The target is a bacterial 8-oxo-dGTP diphosphatase, an enzyme that breaks down an oxidized nucleotide before it can enter DNA. The site spans several strands and the surrounding loops and helices, mixing hydrophobic side chains with glutamates. The binder is a nanobody, with three variable loops (CDR1 to CDR3) on a supporting framework.

Target sequence: MNEHPHYLVAAGLIWRTDGQVLISRRLDSSAHAGCWELPGGKVEEGETVSQALVREIQEELAVVIEAGTEFNRVTHDYGSYTVTLVGLHARFIGGEPQALGVAEWRWIDPAEMLTFTFPPANTRLFEAKWNEQPQ

Starting nanobody: DVQLVESGGGLVQAGGSLGLSCAASGTISNYFNMGWYRQAPGKQREMVATSSSEKKHYYADSAKGRFTISRDNAKNTVYLQMNSLKPEDTAVYYCNYIDFDSYDEPEEYWGQGTQVTVSS

The two are predicted to dock like this:
């Protein structure tokens, strides 16, 4: 509405019942080759953030989730546009992850989260309390 | 890589109309935004209109009511219909494309620009 368009992106902290969380590695690009991320993507017109997350996870990983509560959001101004990345807790429901839109996926112990390399916006999500599995 | 080809610029009298188009080619992302920015001599580049989907568009105040952006995802093409043109609309108009498949630090691409000149 102002001078910059503003975009929303959903990112999922997806918990398995054993307390592990799902991360994925981006398809290779020169800017962020080898970086990991919380899986997710852009919120489309007519979707809530939760709906976008569910859709993106199915598309990228063939996994069914139940979206939960927001744990953080971060906004970055790229000059000509602004992006808000919204981090949601989610519960793994089913499916075997497949690398359909990502280079690699991994279930990890949340204690190991910060040993992986993430791009800047993902890293800022972890500045809020994120590591308690919701009920 | 995305390449942008702009067309439709030119010279027009005040009060007239002009249509711009921009076609994206190359490695087209599943999720992308396209839009138009302009830069007049001695001024900063400013947003004119952007399209986040076929149904969601944004306009600068200077463009509202006179300009219409539209988007054809089948052709990966964005259009800007400019009506009631004024001399102050004179600028180089740049096409913009933002690749959102890489949602953290999305990649941005720009066209070479097309000149629009509005004579009084």
């Amino acid at each position: 509405m102002n001078e910059h368009p503003h975009y929303l992106v959903a990112a999922g902290l997806i918990w398995r019942t054993d307390g592990q969380v799902l991360i994925s590695r981006r398809l290779d690009s020169s800017a962020h080759a080898g970086c990991w991320e919380l899986p997710g993507g852009k919120v489309e017109e007519g979707e809530t953030v939760s709906q976008a997350l569910v859709r993106e996870i199915q598309e990228e990983l063939a996994v069914v989730i139940e979206a939960g509560t927001e744990f953080n959001r971060v906004t970055h101004d790229y000059g000509s546009y602004t992006v808000t990345l919204v981090g949601l807790h989610a519960r793994f429901i089913g499916g075997e992850p497949q690398a359909l839109g990502v280079a690699e996926w991994r279930w990890i112990d949340p204690a190991e989260m910060l040993t992986f390399t993430f791009p800047p916006a993902n890293t800022r999500l972890f500045e809020a309390k994120w590591n308690e599995q919701p009920q | 890589d995305v390449q942008l080809v702009e067309s439709g610029g030119g010279l027009v009298q005040a009060g007239g109309s002009l249509g711009l188009s921009c076609a994206a080619s190359g490695t087209i992302s599943n999720y992308f935004n396209m839009g138009w920015y302009r830069q007049a001599p001695g001024k900063q580049r400013e947003m004119v209109a952007t399209s986040s989907s076929e149904k969601k568009h944004y306009y600068a105040d200077s463009a509202k009511g006179r300009f219409t952006i539209s988007r054809d995802n089948a052709k990966n093409t964005v259009y800007l219909q400019m009506n009631s043109l004024k001399p102050e609309d004179t600028a180089v108009y740049y096409c913009n494309y933002i690749d959102f498949d890489s949602y953290d630090e999305p990649e941005e691409y720009w066209g070479q620009g097309t000149q629009v000149t509005v004579s009084s």

All structures and outcomes described here are computed predictions, untested by experiment. Residues are numbered sequentially along each chain. Each design is made from, and compared with, the best one so far, called the parent sequence.

## Design 1: P106F

In CDR3, P106 rests against target Y78 and Y81, and its backbone hydrogen-bonds to Y81. After P106F, the binder is predicted to hold the target more loosely than the parent sequence does. No reliable bound structure emerges, so contacts cannot explain the loss, though proline may help shape the loop. P106 stays.

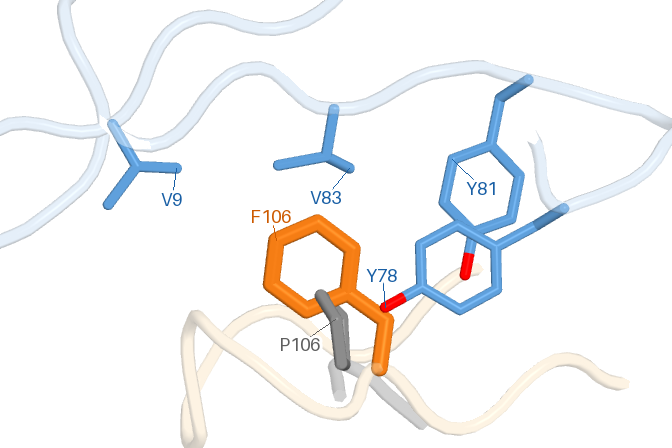
P106F is shown with target V9, Y78, Y81 and V83, with the old side chain gray, the new one orange and target residues blue. The close-ups each come from a single predicted structure, whose polar contacts are dashed; a bond that most other predictions lack is treated as absent in the text.

## Design 2: Y31M

Y31M replaces a CDR1 tyrosine that hydrogen-bonds to E59 on a target helix. Predicted binding goes down. The variant cannot be placed on the target with confidence, but methionine's lack of a hydroxyl for E59 is a possible cause. The edit is dropped.

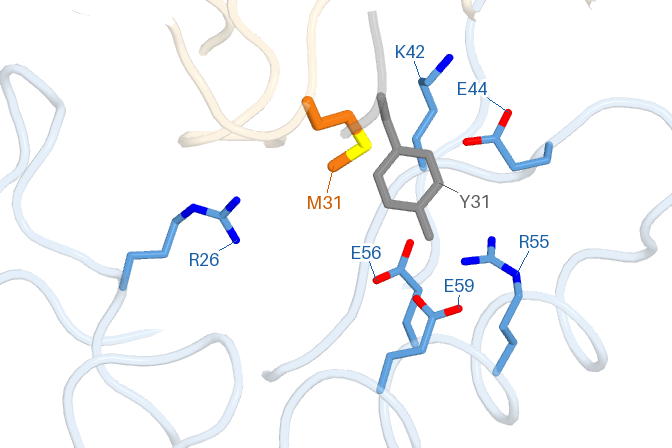
Y31M is shown with target E44, R55, E56 and E59.

## Design 3: Y31R

The same tyrosine, the partner of target E59, now becomes arginine. Relative to the parent sequence, Y31R makes a roughly equivalent binder in the model. R31 forms salt bridges with target E56 and E60, which may only repay the lost hydrogen bond and the cost of stripping water from the charges. The parent sequence is unchanged.

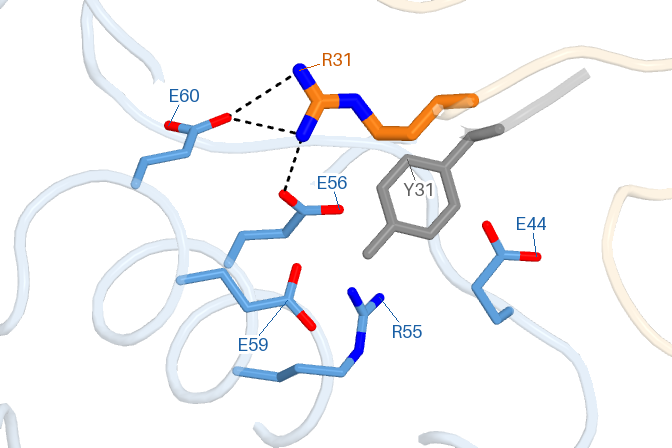
Y31R is shown with target E56, E59 and E60.

## Design 4: Y103T

Y103T alters a CDR3 residue that lies against target V9, E37, G40 and L85 and hydrogen-bonds to the backbone of L38. Set against the parent sequence, the variant is predicted to bind far more tightly.

T103 keeps the bond to target L38 and touches A11, G40 and L85. It also hydrogen-bonds to target N122 through its side chain, and to E37 and N122 through its backbone. The whole nanobody shifts, bringing its Y58 to target P5 and its D61 to target N2. The smaller residue probably lets the loop settle where a ring does not. Y103T is carried forward.

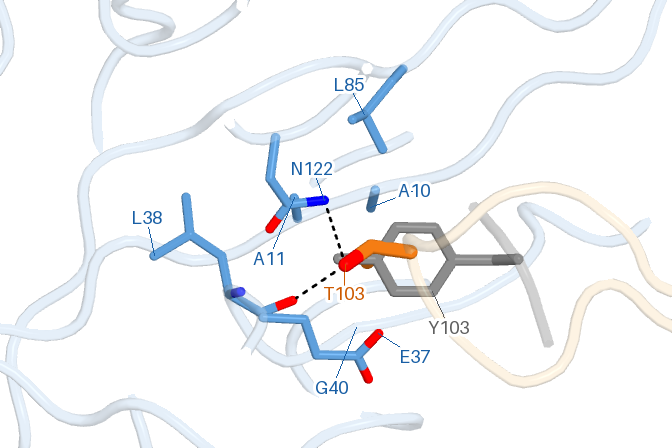
Y103T is shown with target A11, E37, L38, G40, L85 and N122.

## Design 5: I98L

I98, at the start of CDR3, leans on target Y81. After I98L, the binder is expected to hold on more tightly than the parent sequence does. Leucine still meets Y81, while binder T103 trades target L85 for P39 and binder D104 regains contact with target A121. Some hydrogen bonds elsewhere are lost, but moving the side-chain branch may seat the loop better overall. I98L is kept.

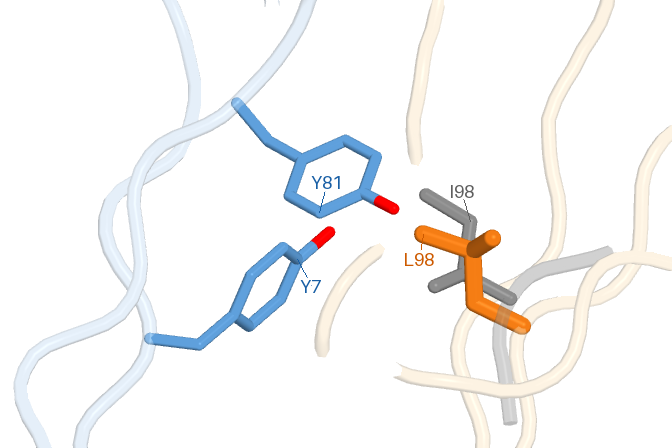
I98L is shown with target Y7 and Y81.

## Design 6: Y31R

Y31R returns in a parent sequence whose Y31 now touches target E44, R55, E56 and E59, hydrogen-bonding to R55 and E59. Computed binding goes up. R31 forms salt bridges with target E44 and E59, which apparently outweigh its closeness to the positive R55. Its partners differ from those in design 3, suggesting that the value of a charge depends on how the binder sits. Y31R joins the parent sequence.

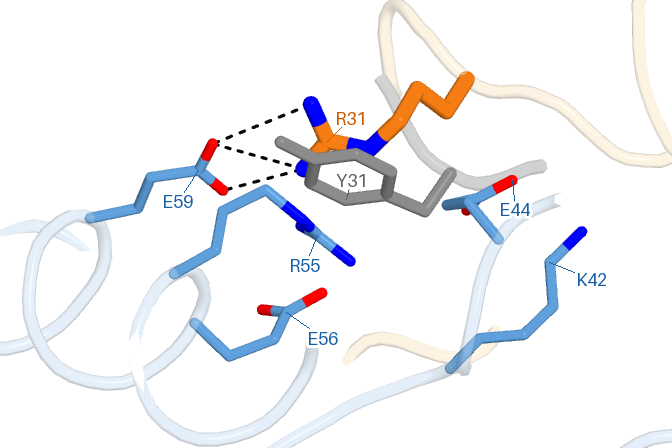
Y31R is shown with target E44, R55, E56 and E59.

## Design 7: E105P

E105 in CDR3 contacts target Y78. Relative to the parent sequence, E105P gives a poorer predicted binder. Proline touches target H32, Y78 and P119 and makes a backbone hydrogen bond to R26, but binder Y59 and D61 lose their bonds to target E3 and N2. A stiffer loop may gain locally at the expense of the wider fit. E105 stays.

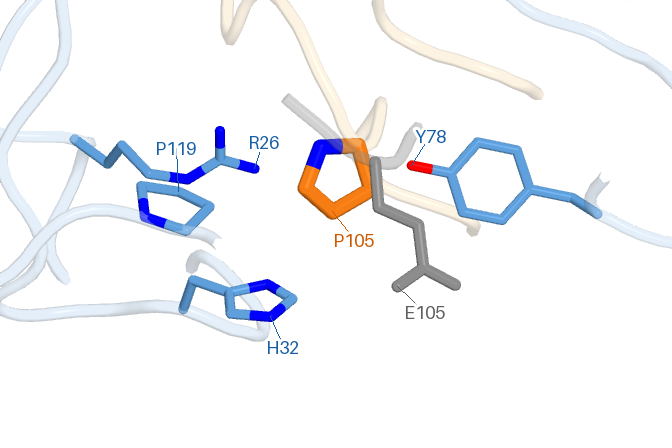
E105P is shown with target R26, H32, Y78 and P119.

## Design 8: T103H

T103H replaces the threonine now nestled among target V9, A11, P39 and G40 and hydrogen-bonded to E37, L38 and N122. The variant is predicted to bind far more weakly than the parent sequence. Histidine bonds to the target backbone at L38 and G40 but loses the bonds to E37 and N122. Its ring is probably too bulky for the arrangement threonine allows. T103 stays.

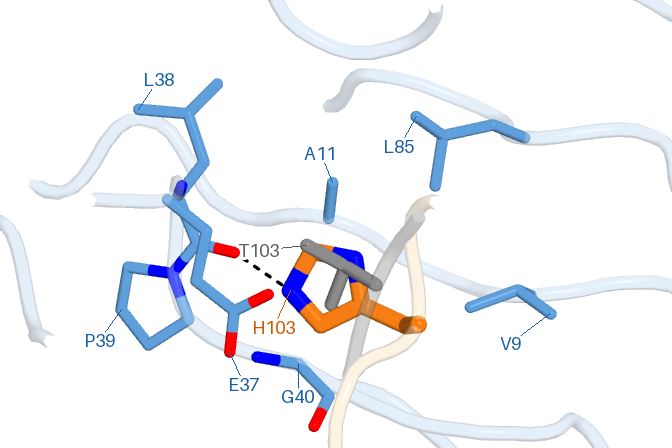
T103H is shown with target V9, E37, L38, P39 and G40.

## Design 9: Y58Q

Y58 in CDR2 lies against E3 and P5 near the target's N terminus. After Y58Q, the modelled grip is looser than that of the parent sequence. Glutamine keeps only the P5 contact, and neighboring binder Y59 loses its backbone bond to target E3. A broad ring likely supports this segment better than a flexible amide. The edit is set aside.

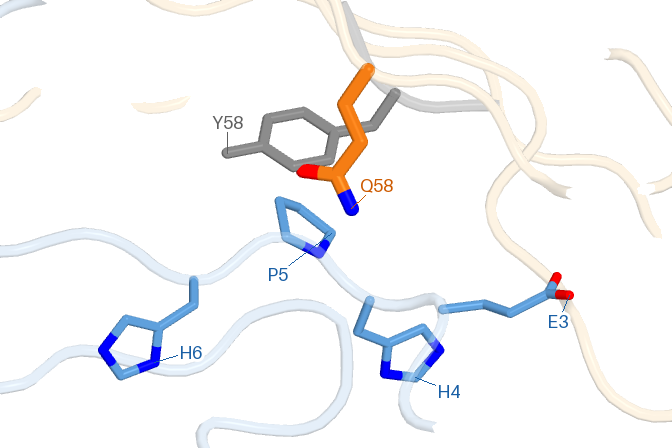
Y58Q is shown with target E3, H4, P5 and H6.

## Design 10: Y58W

Y58W puts a larger ring in place of the tyrosine touching target E3 and P5. Predicted binding is about level with the parent sequence. Tryptophan contacts target P5 and Y7, while binder N33 loses its hold on Y7, so gains and losses seem to cancel. Y58 stays.

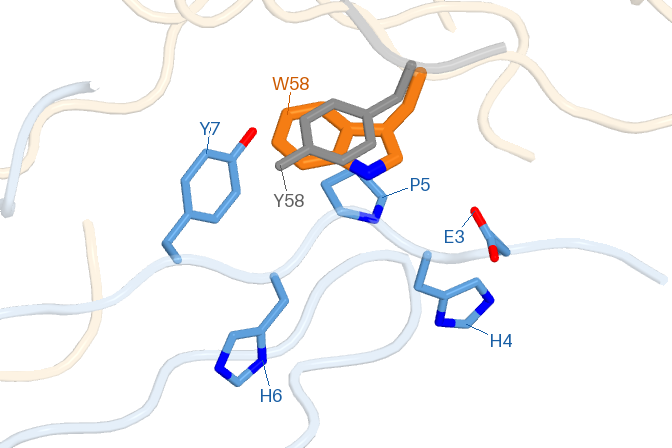
Y58W is shown with target E3, P5 and Y7.

## Design 11: T103F

T103F removes the CDR3 threonine that bonds to target E37, L38 and N122. Relative to the parent sequence, the result is computed to be a far poorer binder. Phenylalanine touches only target E37 and V102 and makes none of those bonds. As with tyrosine and histidine, the ring appears too large, and this one also lacks a polar group. T103 is retained.

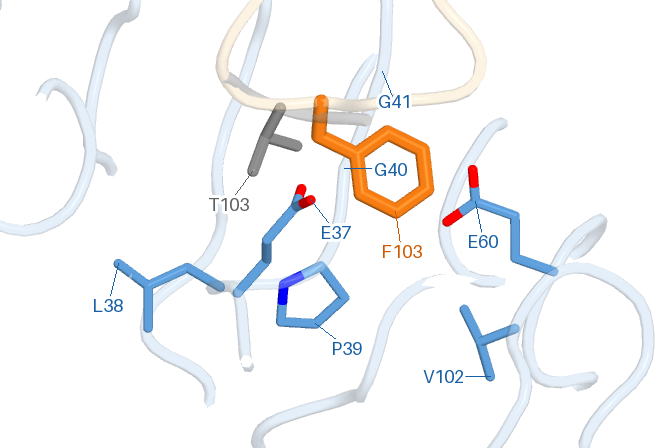
T103F is shown with target E37, L38, G40 and V102.

## Design 12: H57K

H57K changes a CDR2 residue that only grazes target E3. Compared with the parent sequence, the variant is predicted to bind much more weakly. Lysine finds no lasting partner, while binder R31 and Y58 lose their packing against target E44 and E3, respectively. The effect may be indirect, since the local contacts do not explain so large a drop. H57 stays.

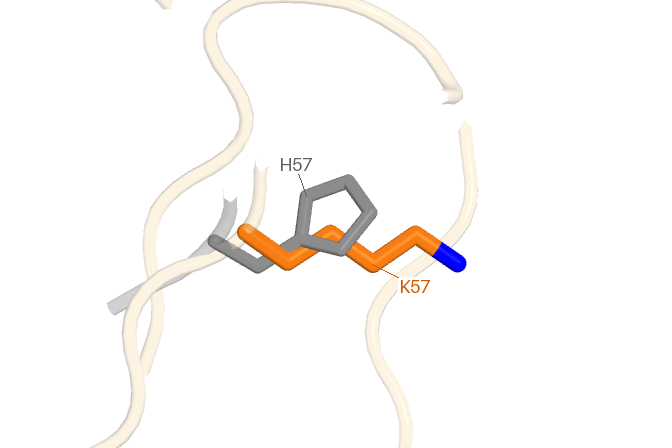
H57K is shown with no target residue near enough to draw.

## Design 13: D104E

D104 in CDR3 touches target P119 and A121 and hydrogen-bonds to the backbone of A121 and N122 and to the N122 side chain. After D104E, the binder is expected to hold on more loosely than the parent sequence does.

Glutamate keeps these contacts and adds target H32, and binder E107 gains a salt bridge to target R26, so the contacts do not account for the loss. Perhaps the shorter aspartate meets the start of this target helix with less strain. D104 stays.

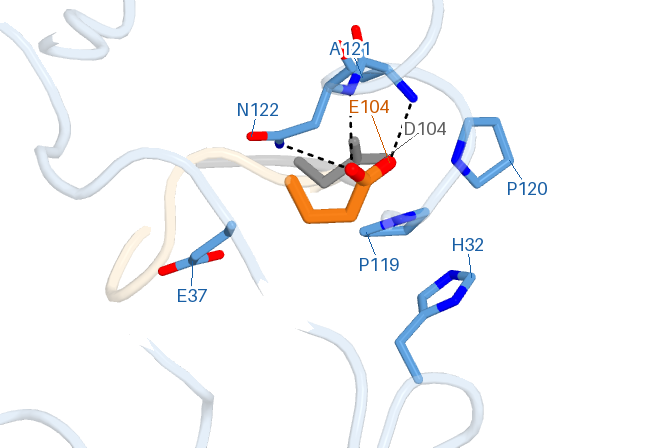
D104E is shown with target H32, P119, A121 and N122.

## Design 14: Y58F

Y58F takes the hydroxyl off the ring that rests on target E3 and P5. Modelled binding is essentially flat. Phenylalanine covers target E3, H4 and P5, which suggests that the ring matters more than the hydroxyl. The parent sequence is kept.

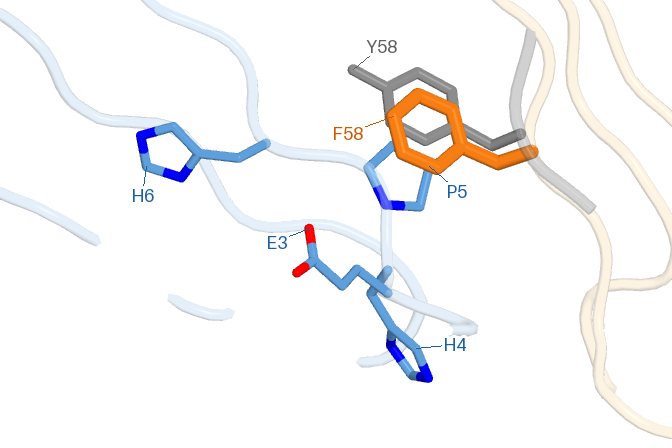
Y58F is shown with target E3, H4, P5 and H6.

## Design 15: K56R

K56 in CDR2 lies against target E45. Relative to the parent sequence, K56R is predicted to give a comparable binder. Arginine forms a salt bridge with E45, but competition from water may leave that pairing worth little. K56 stays.

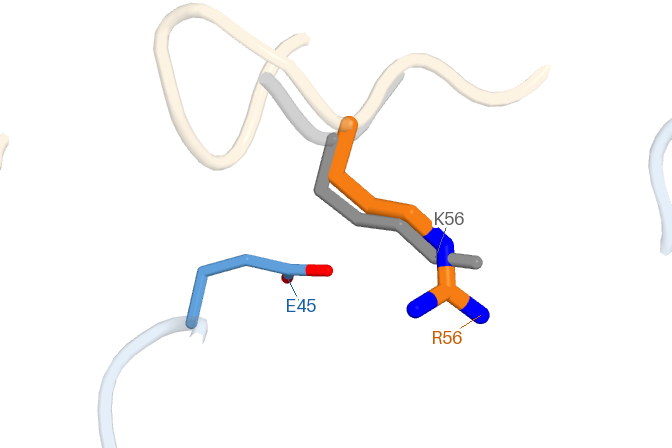
K56R is shown with target E45.

## What the predictions favor

The best design combines Y31R, I98L and Y103T. It is predicted to bind far better than the starting nanobody, and its interface is modelled with confidence.

Final sequence: DVQLVESGGGLVQAGGSLGLSCAASGTISNRFNMGWYRQAPGKQREMVATSSSEKKHYYADSAKGRFTISRDNAKNTVYLQMNSLKPEDTAVYYCNYLDFDSTDEPEEYWGQGTQVTVSS

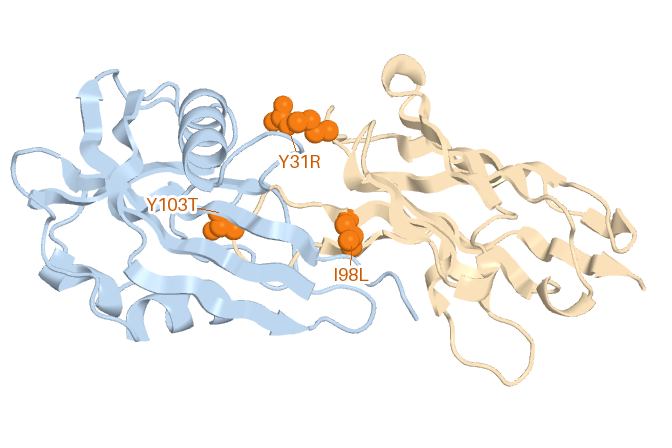
The final complex is shown with the target pale blue, the binder pale orange and the side chains that differ from the start as orange spheres.

CDR3 carries the center of the interface. The predictions favor a small hydrogen-bonding residue, threonine, at binder position 103, and aspartate at 104 against the target helix at A121 and N122. Leucine at 98 and proline at 106 suit the target's tyrosines Y7, Y78 and Y81. With that loop in place, arginine at binder position 31 is favored beside target E44 and E59. Binder position 58 accepts tyrosine, phenylalanine or tryptophan against target P5, and 56 accepts lysine or arginine.

The largest predicted penalties come from a ring at binder position 103 and from lysine in place of H57. Proline at 105, glutamate at 104, phenylalanine at 106, glutamine at 58 and methionine at 31 are also disfavored. Overall, the predictions favor side chains that fit the way the whole binder sits over those that simply add contacts.